# Mutating a helical minibinder against an ArsR-family regulator

The target, a DNA-binding transcriptional regulator of the ArsR family from Planctomycetia, or possibly one domain of it: MPPTSSKASAAPKAPKASSKASPPPRPSAEIRRVADLLKQVSDPTRLQVLMLLSENERNVSELCTELGTQSQPAVSHHLSLLRHGRLIEPRRSGKHNFYGLTEAGRELAAVVHTVIG

The starting minibinder, 63 residues long: SDEEIRRIYREAAEYLVQLMNEHRRLRRLIASGASRREIRRQRRAIARTKREFDRFLERVAAA

Backbone model:
């Protein structure tokens, strides 16, 4: 189990002479957005929704069933927060909205899967 | 910077999983009738993990 050479997955992007590098830059707007997104999933239920959606797209009714005791308004509220945080996006299919992960949502879910492991 | 974002996600995921596990343990302690002292200790552990996560995110946003 230990010898997964996973630590060597750093891209071999050796910059040419990094002498005289400028001061470290401020975080980009993208990094600040990522930090804000991560605050949105600190709730255990919202994280569970993200992980369920990493397996398959689901509509609200299916999510309510999978989560068990959550009310439909509570599930809809969590979805709204995740959507405004840009971790999920709706996709209309017939009369239902299905939710799937955005690229950012997939990246976060993949990393969480690695930690749960 | 894509490498930096991946590192941020990995560290964040460790905090998030820890919070999930600590909340699960708190619920088990309550259901099993654990002492008020043990329940309070678990609540403090959760609060500490949340504060550490918030500090981590603030460092990410400020650096």
């Amino acid at each position: 189990m230990p010898p997964t050479s996973s630590k060597a997955s750093a891209a071999p992007k050796a910059p040419k002479a990094s002498s005289k590098a400028s001061p470290p830059p401020r975080p980009s707007a993208e990094i600040r957005r990522v930090a804000d997104l991560l605050k949105q999933v600190s709730d255990p239920t919202r994280l569970q929704v993200l992980m369920l959606l990493s397996e398959n797209e689901r509509n609200v009714s299916e999510l309510c069933t999978e989560l068990g005791t959550q009310s439909q308004p509570a599930v809809s509220h969590h979805l709204s927060l995740l959507r405004h945080g840009r971790l999920i996006e709706p996709r209309r299919s017939g009369k239902h909205n299905f939710y799937g992960l955005t690229e950012a949502g997939r990246e976060l879910a993949a990393v969480v899967h690695t930690v749960i492991g | 910077s894509d490498e930096e974002i991946r590192r941020i996600y990995r560290e964040a995921a460790e905090y998030l999983v820890q919070l999930m596990n600590e909340h699960r343990r708190l619920r088990r302690l309550i259901a099993s009738g654990a002492s008020r002292r043990e329940i309070r200790r678990q609540r403090r552990a959760i609060a500490r993990t949340k504060r550490e996560f918030d500090r981590f995110l603030e460092r990410v946003a400020a650096a």

The site was largely helical and hydrophobic, taking in target I31, V34, L38, L47, V111, V112, V115 and I116, alongside polar E30, K39, S42 and E107. The binder's first helix lay along it, supported by the second. All structures and outcomes here were computed, and none came from an assay.

Each round mutated the best binder so far, called the template.

## Round 1: I5→V and I8→V

Early in the first helix, binder I5 rested against target E30, and binder I8 against target I31. Versus the template, the double mutant was predicted to bind far better.

Binder V5 reached both target residues, while V8 only brushed target I31, V34 and L38. The binder shifted: A13 gained target V115, L19 gained target S42, and L16 traded target S42 for V112. The shorter side chains may have let the helix settle more favorably. Both mutations were carried forward.

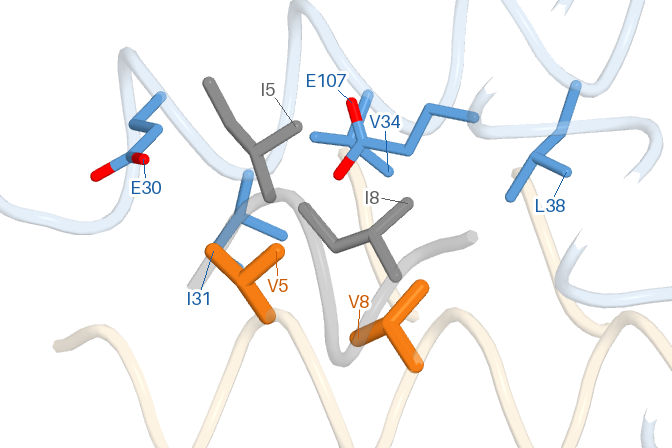
I5→V and I8→V, with old side chains in gray, new ones in orange, and target E30, I31, V34 and L38 in blue. The close-ups each come from a single predicted structure, whose polar contacts are dashed; the text goes by what most predictions agree on, which may be fewer bonds.

## Round 2: Y9→L and K50→Q

Binder Y9 spanned target V34, L38, E107 and V111, while K50, on the binder's second helix, met target S42. Following these mutations, the binder was expected to hold the target much less tightly.

In a shifted pose, L9 retained only target L38 and E107, although Q50 hydrogen-bonded to target S42. Leucine probably could not cover the aromatic ring's footprint.

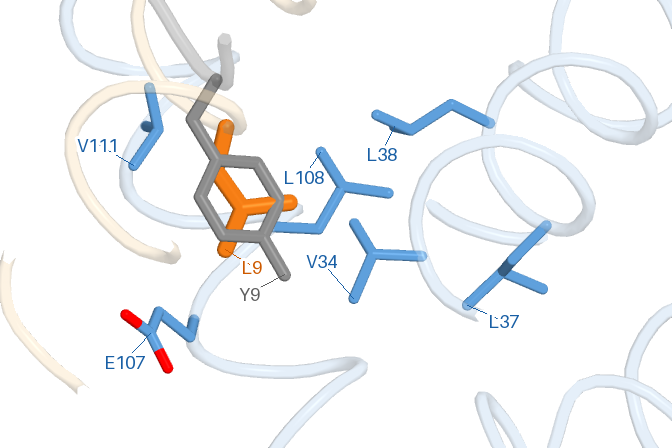
Y9→L beside target V34, L38, E107 and V111.

## Round 3: M20→F and K50→N

Binder M20, in the first helix, nestled among target L47, M51 and I116, and K50 adjoined target S42. When introduced, the mutations greatly impaired predicted binding.

F20 kept only target L47, and N50 grazed target S42. A rigid ring may follow this surface less well than flexible methionine.

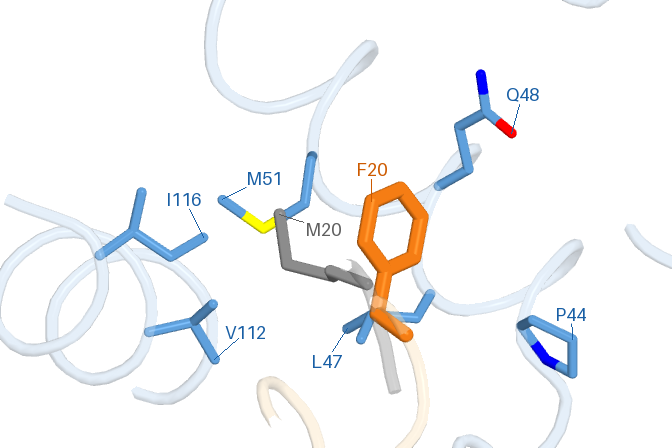
M20→F beside target L47, M51 and I116.

## Round 4: E4→M and D54→L

Binder E4 leaned on target I31, and D54, in the second helix, skimmed target S42. The variant was predicted to bind far less strongly.

It could not be placed reliably, leaving no contacts to explain the cost of replacing two acids with hydrophobic residues.

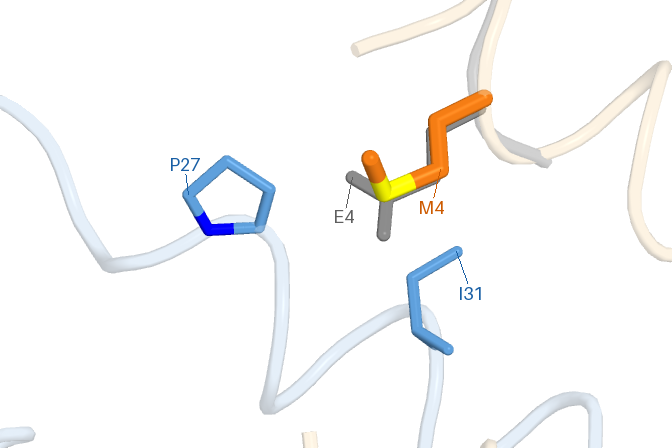
E4→M laid onto the earlier pose, near target P27 and I31.

## Round 5: D2→N and K50→E

Binder D2 lay near the like charge of target E30, and K50 against target S42. The modelled complex held together far less tightly than the template's.

Neither new residue made lasting contact. The binder moved, and its D54 formed a salt bridge with target K39, but V5 left target I31 and L16 left target L47 and V112. Lost hydrophobic packing apparently outweighed any electrostatic benefit.

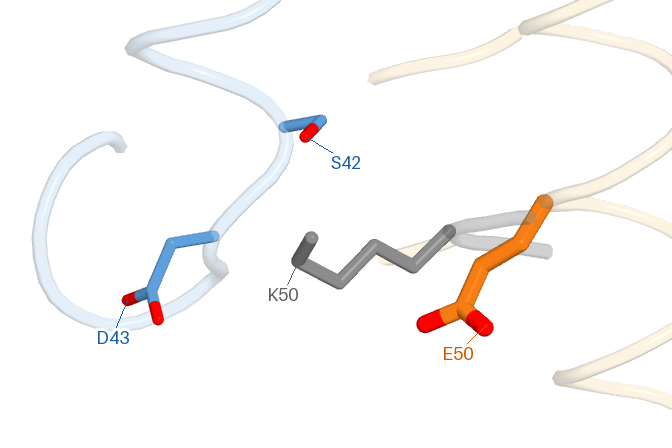
K50→E near target S42 and D43.

## Round 6: A12→L and R27→G

Along the first helix, binder A12 sat against target L38, and R27 hydrogen-bonded to the backbone of target L67. Against the template, computed binding was far worse.

No dependable pose emerged. Leucine may have crowded a close contact, while glycine removes the hydrogen-bonding side chain and tends to destabilize helices.

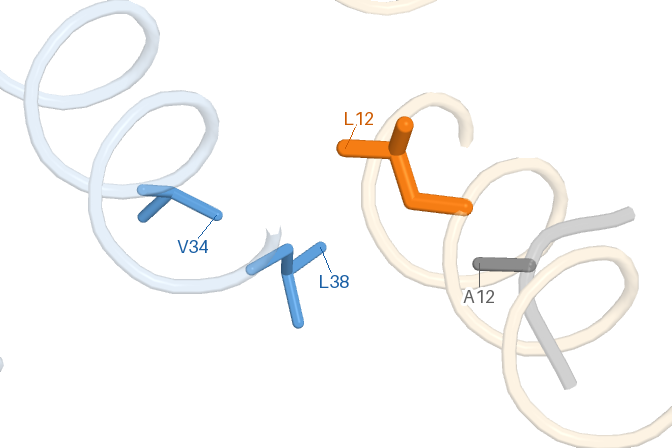
A12→L near target V34 and L38.

## Round 7: Y9→I and D54→E

Binder Y9 bridged two target helices, at V34 and L38 and at E107 and V111, while binder D54 scarcely reached target S42. After these mutations, a much looser hold was predicted.

The binding geometry was uncertain. Loss of the bridging ring is a plausible contributor.

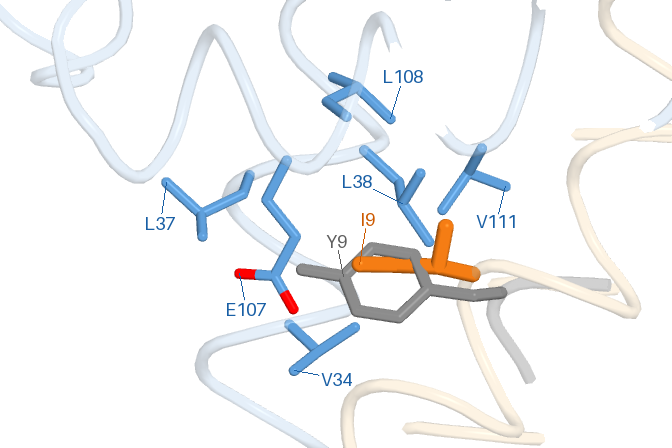
Y9→I laid onto the earlier pose, near target V34, L38, E107 and V111.

## Round 8: A13→L and R27→W

Binder A13 faced target V111 and V115, and R27 bonded to the backbone of target L67. Introducing the pair severely impaired modelled binding.

No trustworthy pose resulted. Leucine may not fit in alanine's space, and tryptophan lacks arginine's flexible polar reach.

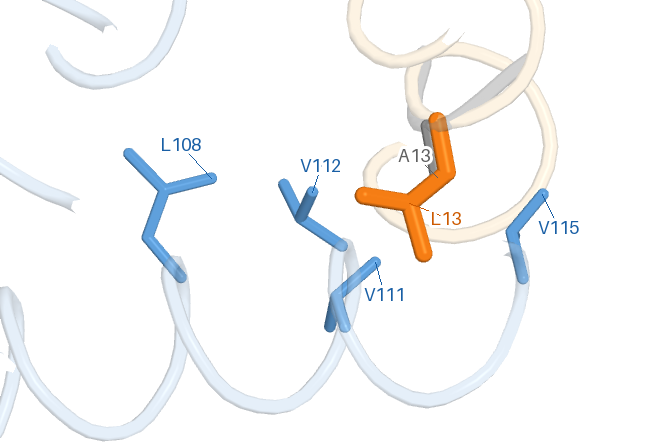
A13→L laid onto the earlier pose, near target L108, V111, V112 and V115.

## Round 9: M20→W and D54→T

Binder M20 contacted target L47, M51 and I116, and D54 lightly touched target S42. This variant was expected to bind much less strongly.

Its placement was unresolved. Like phenylalanine, tryptophan may be too bulky and rigid at position 20, though threonine could also have weakened the second helix.

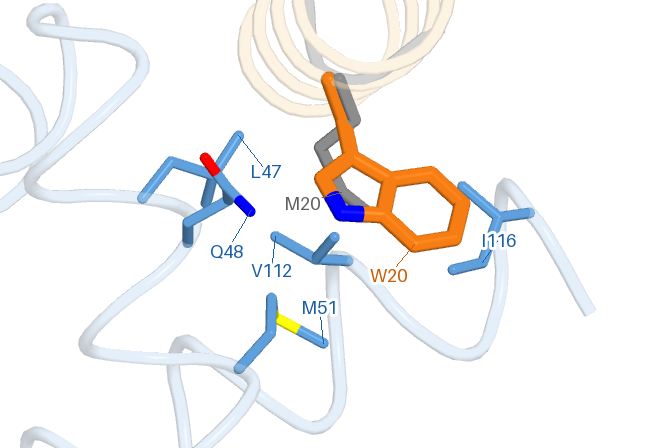
M20→W near target L47, M51, V112 and I116.

## Round 10: S1→H and E4→M

At the binder's amino terminus, S1 grazed target P27 and E4 lay against target I31. The resulting complex was predicted to be far less tight than the template's.

Yet H1 settled against target P27, M4 kept target I31, and binder V5 gained target V34. These contacts did not explain the decline.

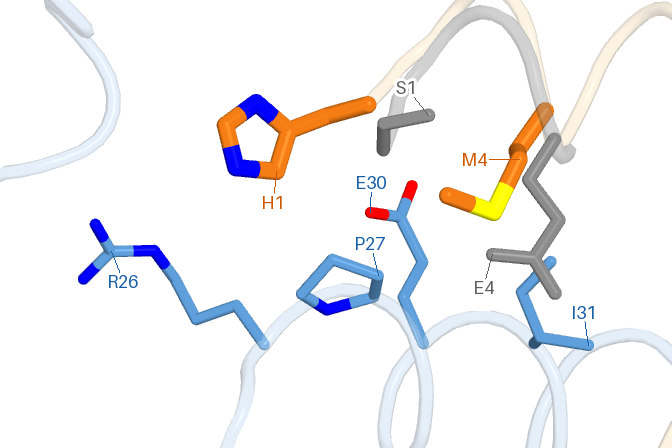
S1→H and E4→M beside target R26, P27, E30 and I31.

## Round 11: L19→I and R27→Q

In the first helix, binder L19 abutted target S42, and R27 reached the backbone of target L67. Compared with the template, the mutant was predicted to bind worse.

I19 met target P44 instead, and Q27 made no persistent contact. Glutamine was probably too short to preserve the hydrogen bond.

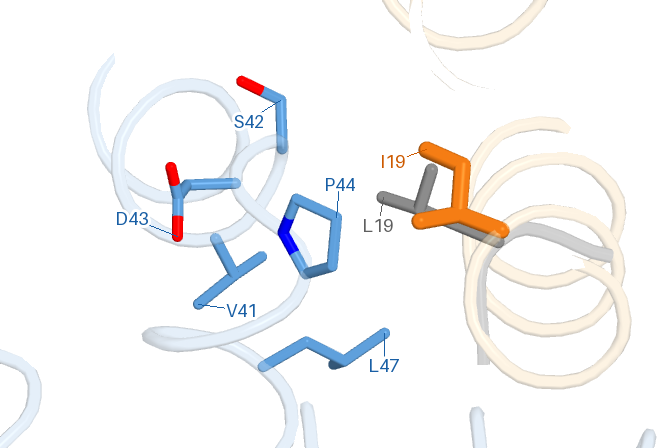
L19→I beside target S42 and P44.

## Round 12: L19→V and D54→E

Binder L19 and, more faintly, D54 both touched target S42. Following their replacement, computed binding was much less tight.

Neither new side chain engaged the target steadily. Binder A61 gained a backbone hydrogen bond to target R32, which apparently could not offset the losses around target S42.

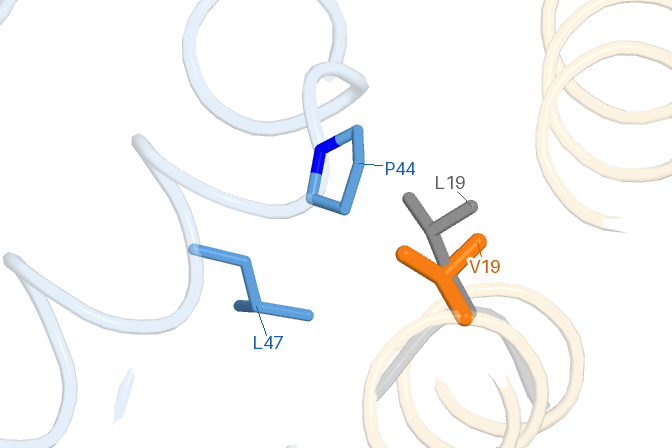
L19→V near target P44 and L47, with the old binder laid onto the new pose.

## Round 13: V8→I and K50→Q

Binder V8 skimmed target I31, V34 and L38, and K50 met target S42. Once introduced, these mutations sharply reduced predicted affinity.

The restored I8 pressed on target I31, while Q50 hardly reached target S42. As the binder shifted, V5 lost target I31, Y9 lost target E107, and L16 traded target L47 for S42. The larger residue at position 8 may have displaced the helix.

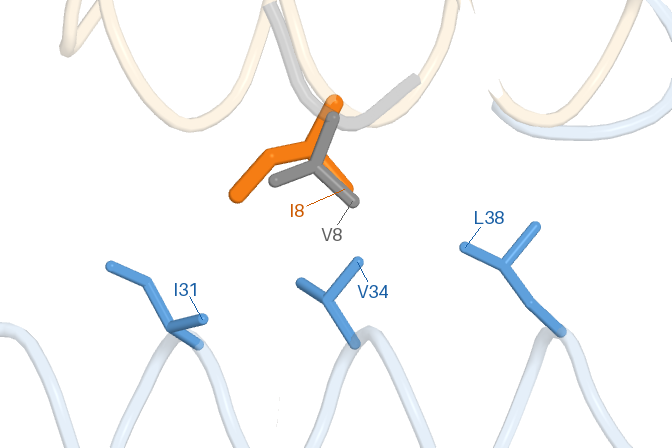
V8→I beside target I31, V34 and L38.

## Round 14: V8→I and L19→I

Binder V8 lay lightly over target I31, V34 and L38, and L19 against target S42. The variant was computed to bind far less strongly.

I8 again engaged target I31, and I19 brushed target S42 and P44. Binder A13 and E14 gained target V112 and V115, respectively, but E4 lost target I31 and V5 lost target E30. Isoleucine at position 8 again seemed to disturb the start of the helix, although its effect was not isolated.

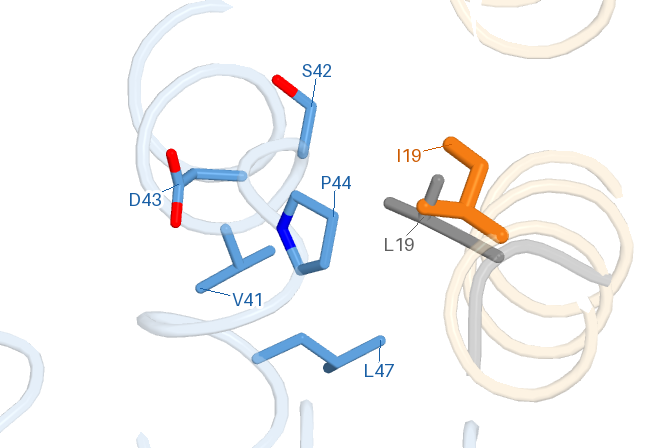
L19→I beside target V41, S42, P44 and L47.

## Round 15: E4→V and V60→D

Binder E4 contacted target I31, while V60, late in the second helix, grazed target I31 and A35. The predicted complex was much weaker than the template's.

No reliable arrangement was found. Aspartate may have brought an unpaired charge against a nonpolar patch, and valine favors helices less than glutamate does.

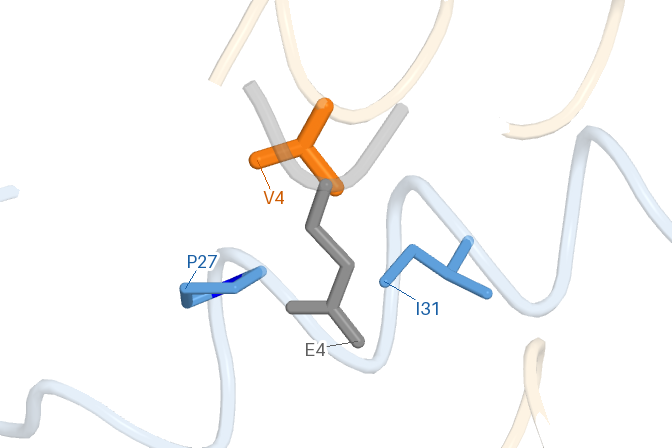
E4→V near target P27 and I31.

## Round 16: Y9→I and A63→T

Binder Y9 covered target V34, L38, E107 and V111, and the binder's terminal A63 brushed target R26 and S28. Relative to the template, modelled binding was far worse.

I9 kept only target V34, and T63 a faint touch on target S28. Binder V5 also lost target I31, and L16 lost target L47 and V112. As with leucine, a smaller aliphatic residue seemed unable to replace tyrosine.

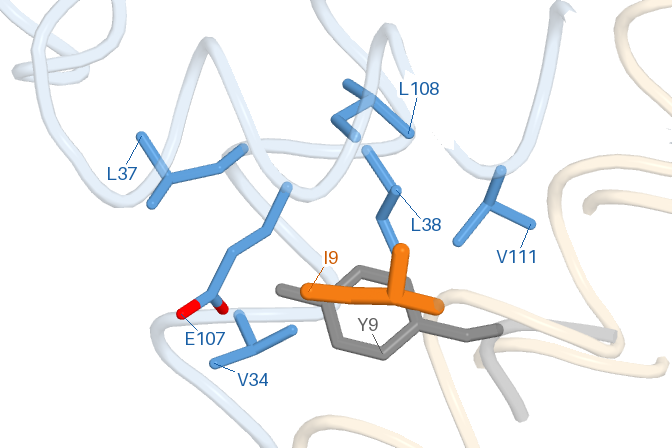
Y9→I beside target V34, L38, E107 and V111.

## Round 17: Y9→D and F53→T

Binder Y9 and F53, one from each helix, converged on target L38, and F53 also met target S42. With both replaced, the binder was expected to attach far less tightly.

Its position was indeterminate. Small polar side chains presumably could not shield this hydrophobic surface as the rings had.

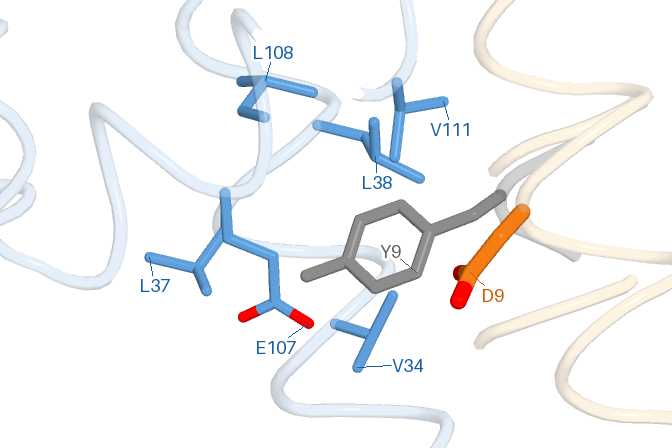
Y9→D laid onto the earlier pose, near target V34, L38, E107 and V111.

## Round 18: L16→R and V17→M

Midway along the first helix, binder L16 lay among target V41, L47 and V112, and V17 against target V115. Introduced together, the mutations heavily impaired computed binding.

No convincing pose remained. Burying arginine's charge among hydrocarbons was a likely cause, though methionine may have contributed.

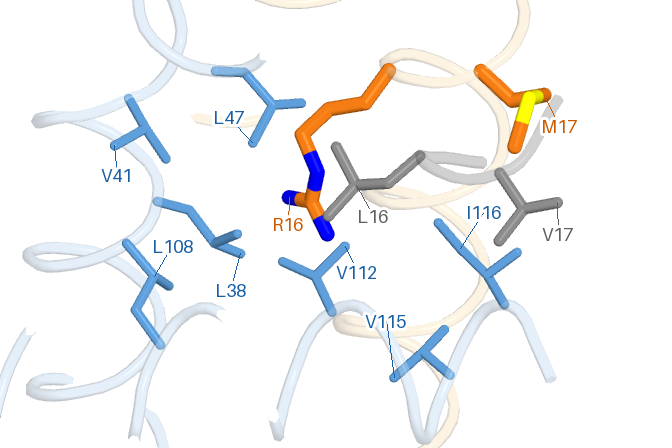
L16→R and V17→M near target V41, L47, V112 and V115.

## Round 19: R10→E and E14→P

Binder R10 and E14, both in the first helix, had no sustained contact with the target. The variant was predicted to bind more strongly.

Neither replacement made steady contact either. Elsewhere, binder V5, Y9 and M20 gained target V34, L108 and V112, respectively, while binder A13, L16 and M20 lost target V111, V41 and L47. Proline can bend a helix and may have redistributed the packing, but neither mutation was tested alone. Both were kept.

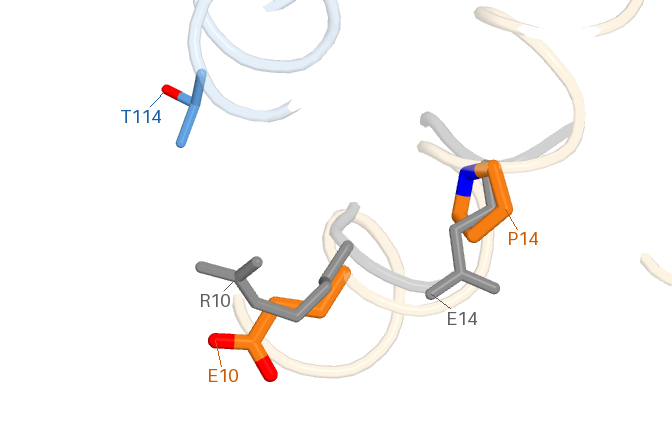
R10→E and E14→P with target T114.

## The resulting design

The best design came from round 19 and combined I5→V, I8→V, R10→E and E14→P. It was predicted to bind far better than the starting binder, with a confidently modelled interface.

Its sequence: SDEEVRRVYEEAAPYLVQLMNEHRRLRRLIASGASRREIRRQRRAIARTKREFDRFLERVAAA

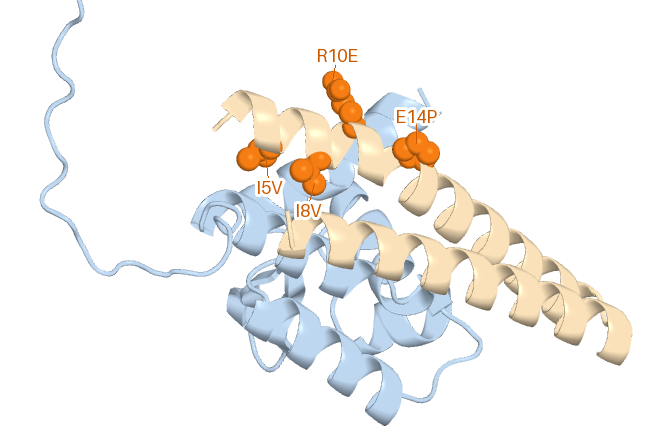
The final complex, with the target in pale blue, the binder in pale orange, and side chains changed from the start as orange spheres.

## What the target wants from a binder

The predictions favored a closely fitted hydrophobic face on the binder's first helix. That meant tyrosine at 9 to bridge two target helices, compact valines at 5 and 8, and alanines at 12 and 13. Binder L16, V17 and flexible M20 together covered target L47, V112, V115 and I116, while binder F53 and L57 closed over target L38 from the second helix.

At the rim, binder L19 and K50 met target S42. In the final model, binder H23 hydrogen-bonded to target Q48, binder R27 to the backbone of target E66, and binder D54 formed a salt bridge with target K39.

Because the mutations came in pairs, these individual preferences remain inferences. The predictions argued against extra bulk at binder positions 8, 12 and 13, rings at 20, beta-branched residues at 19, charges at 16 or 60, and replacing binder E4, Y9, R27, K50, F53 or D54.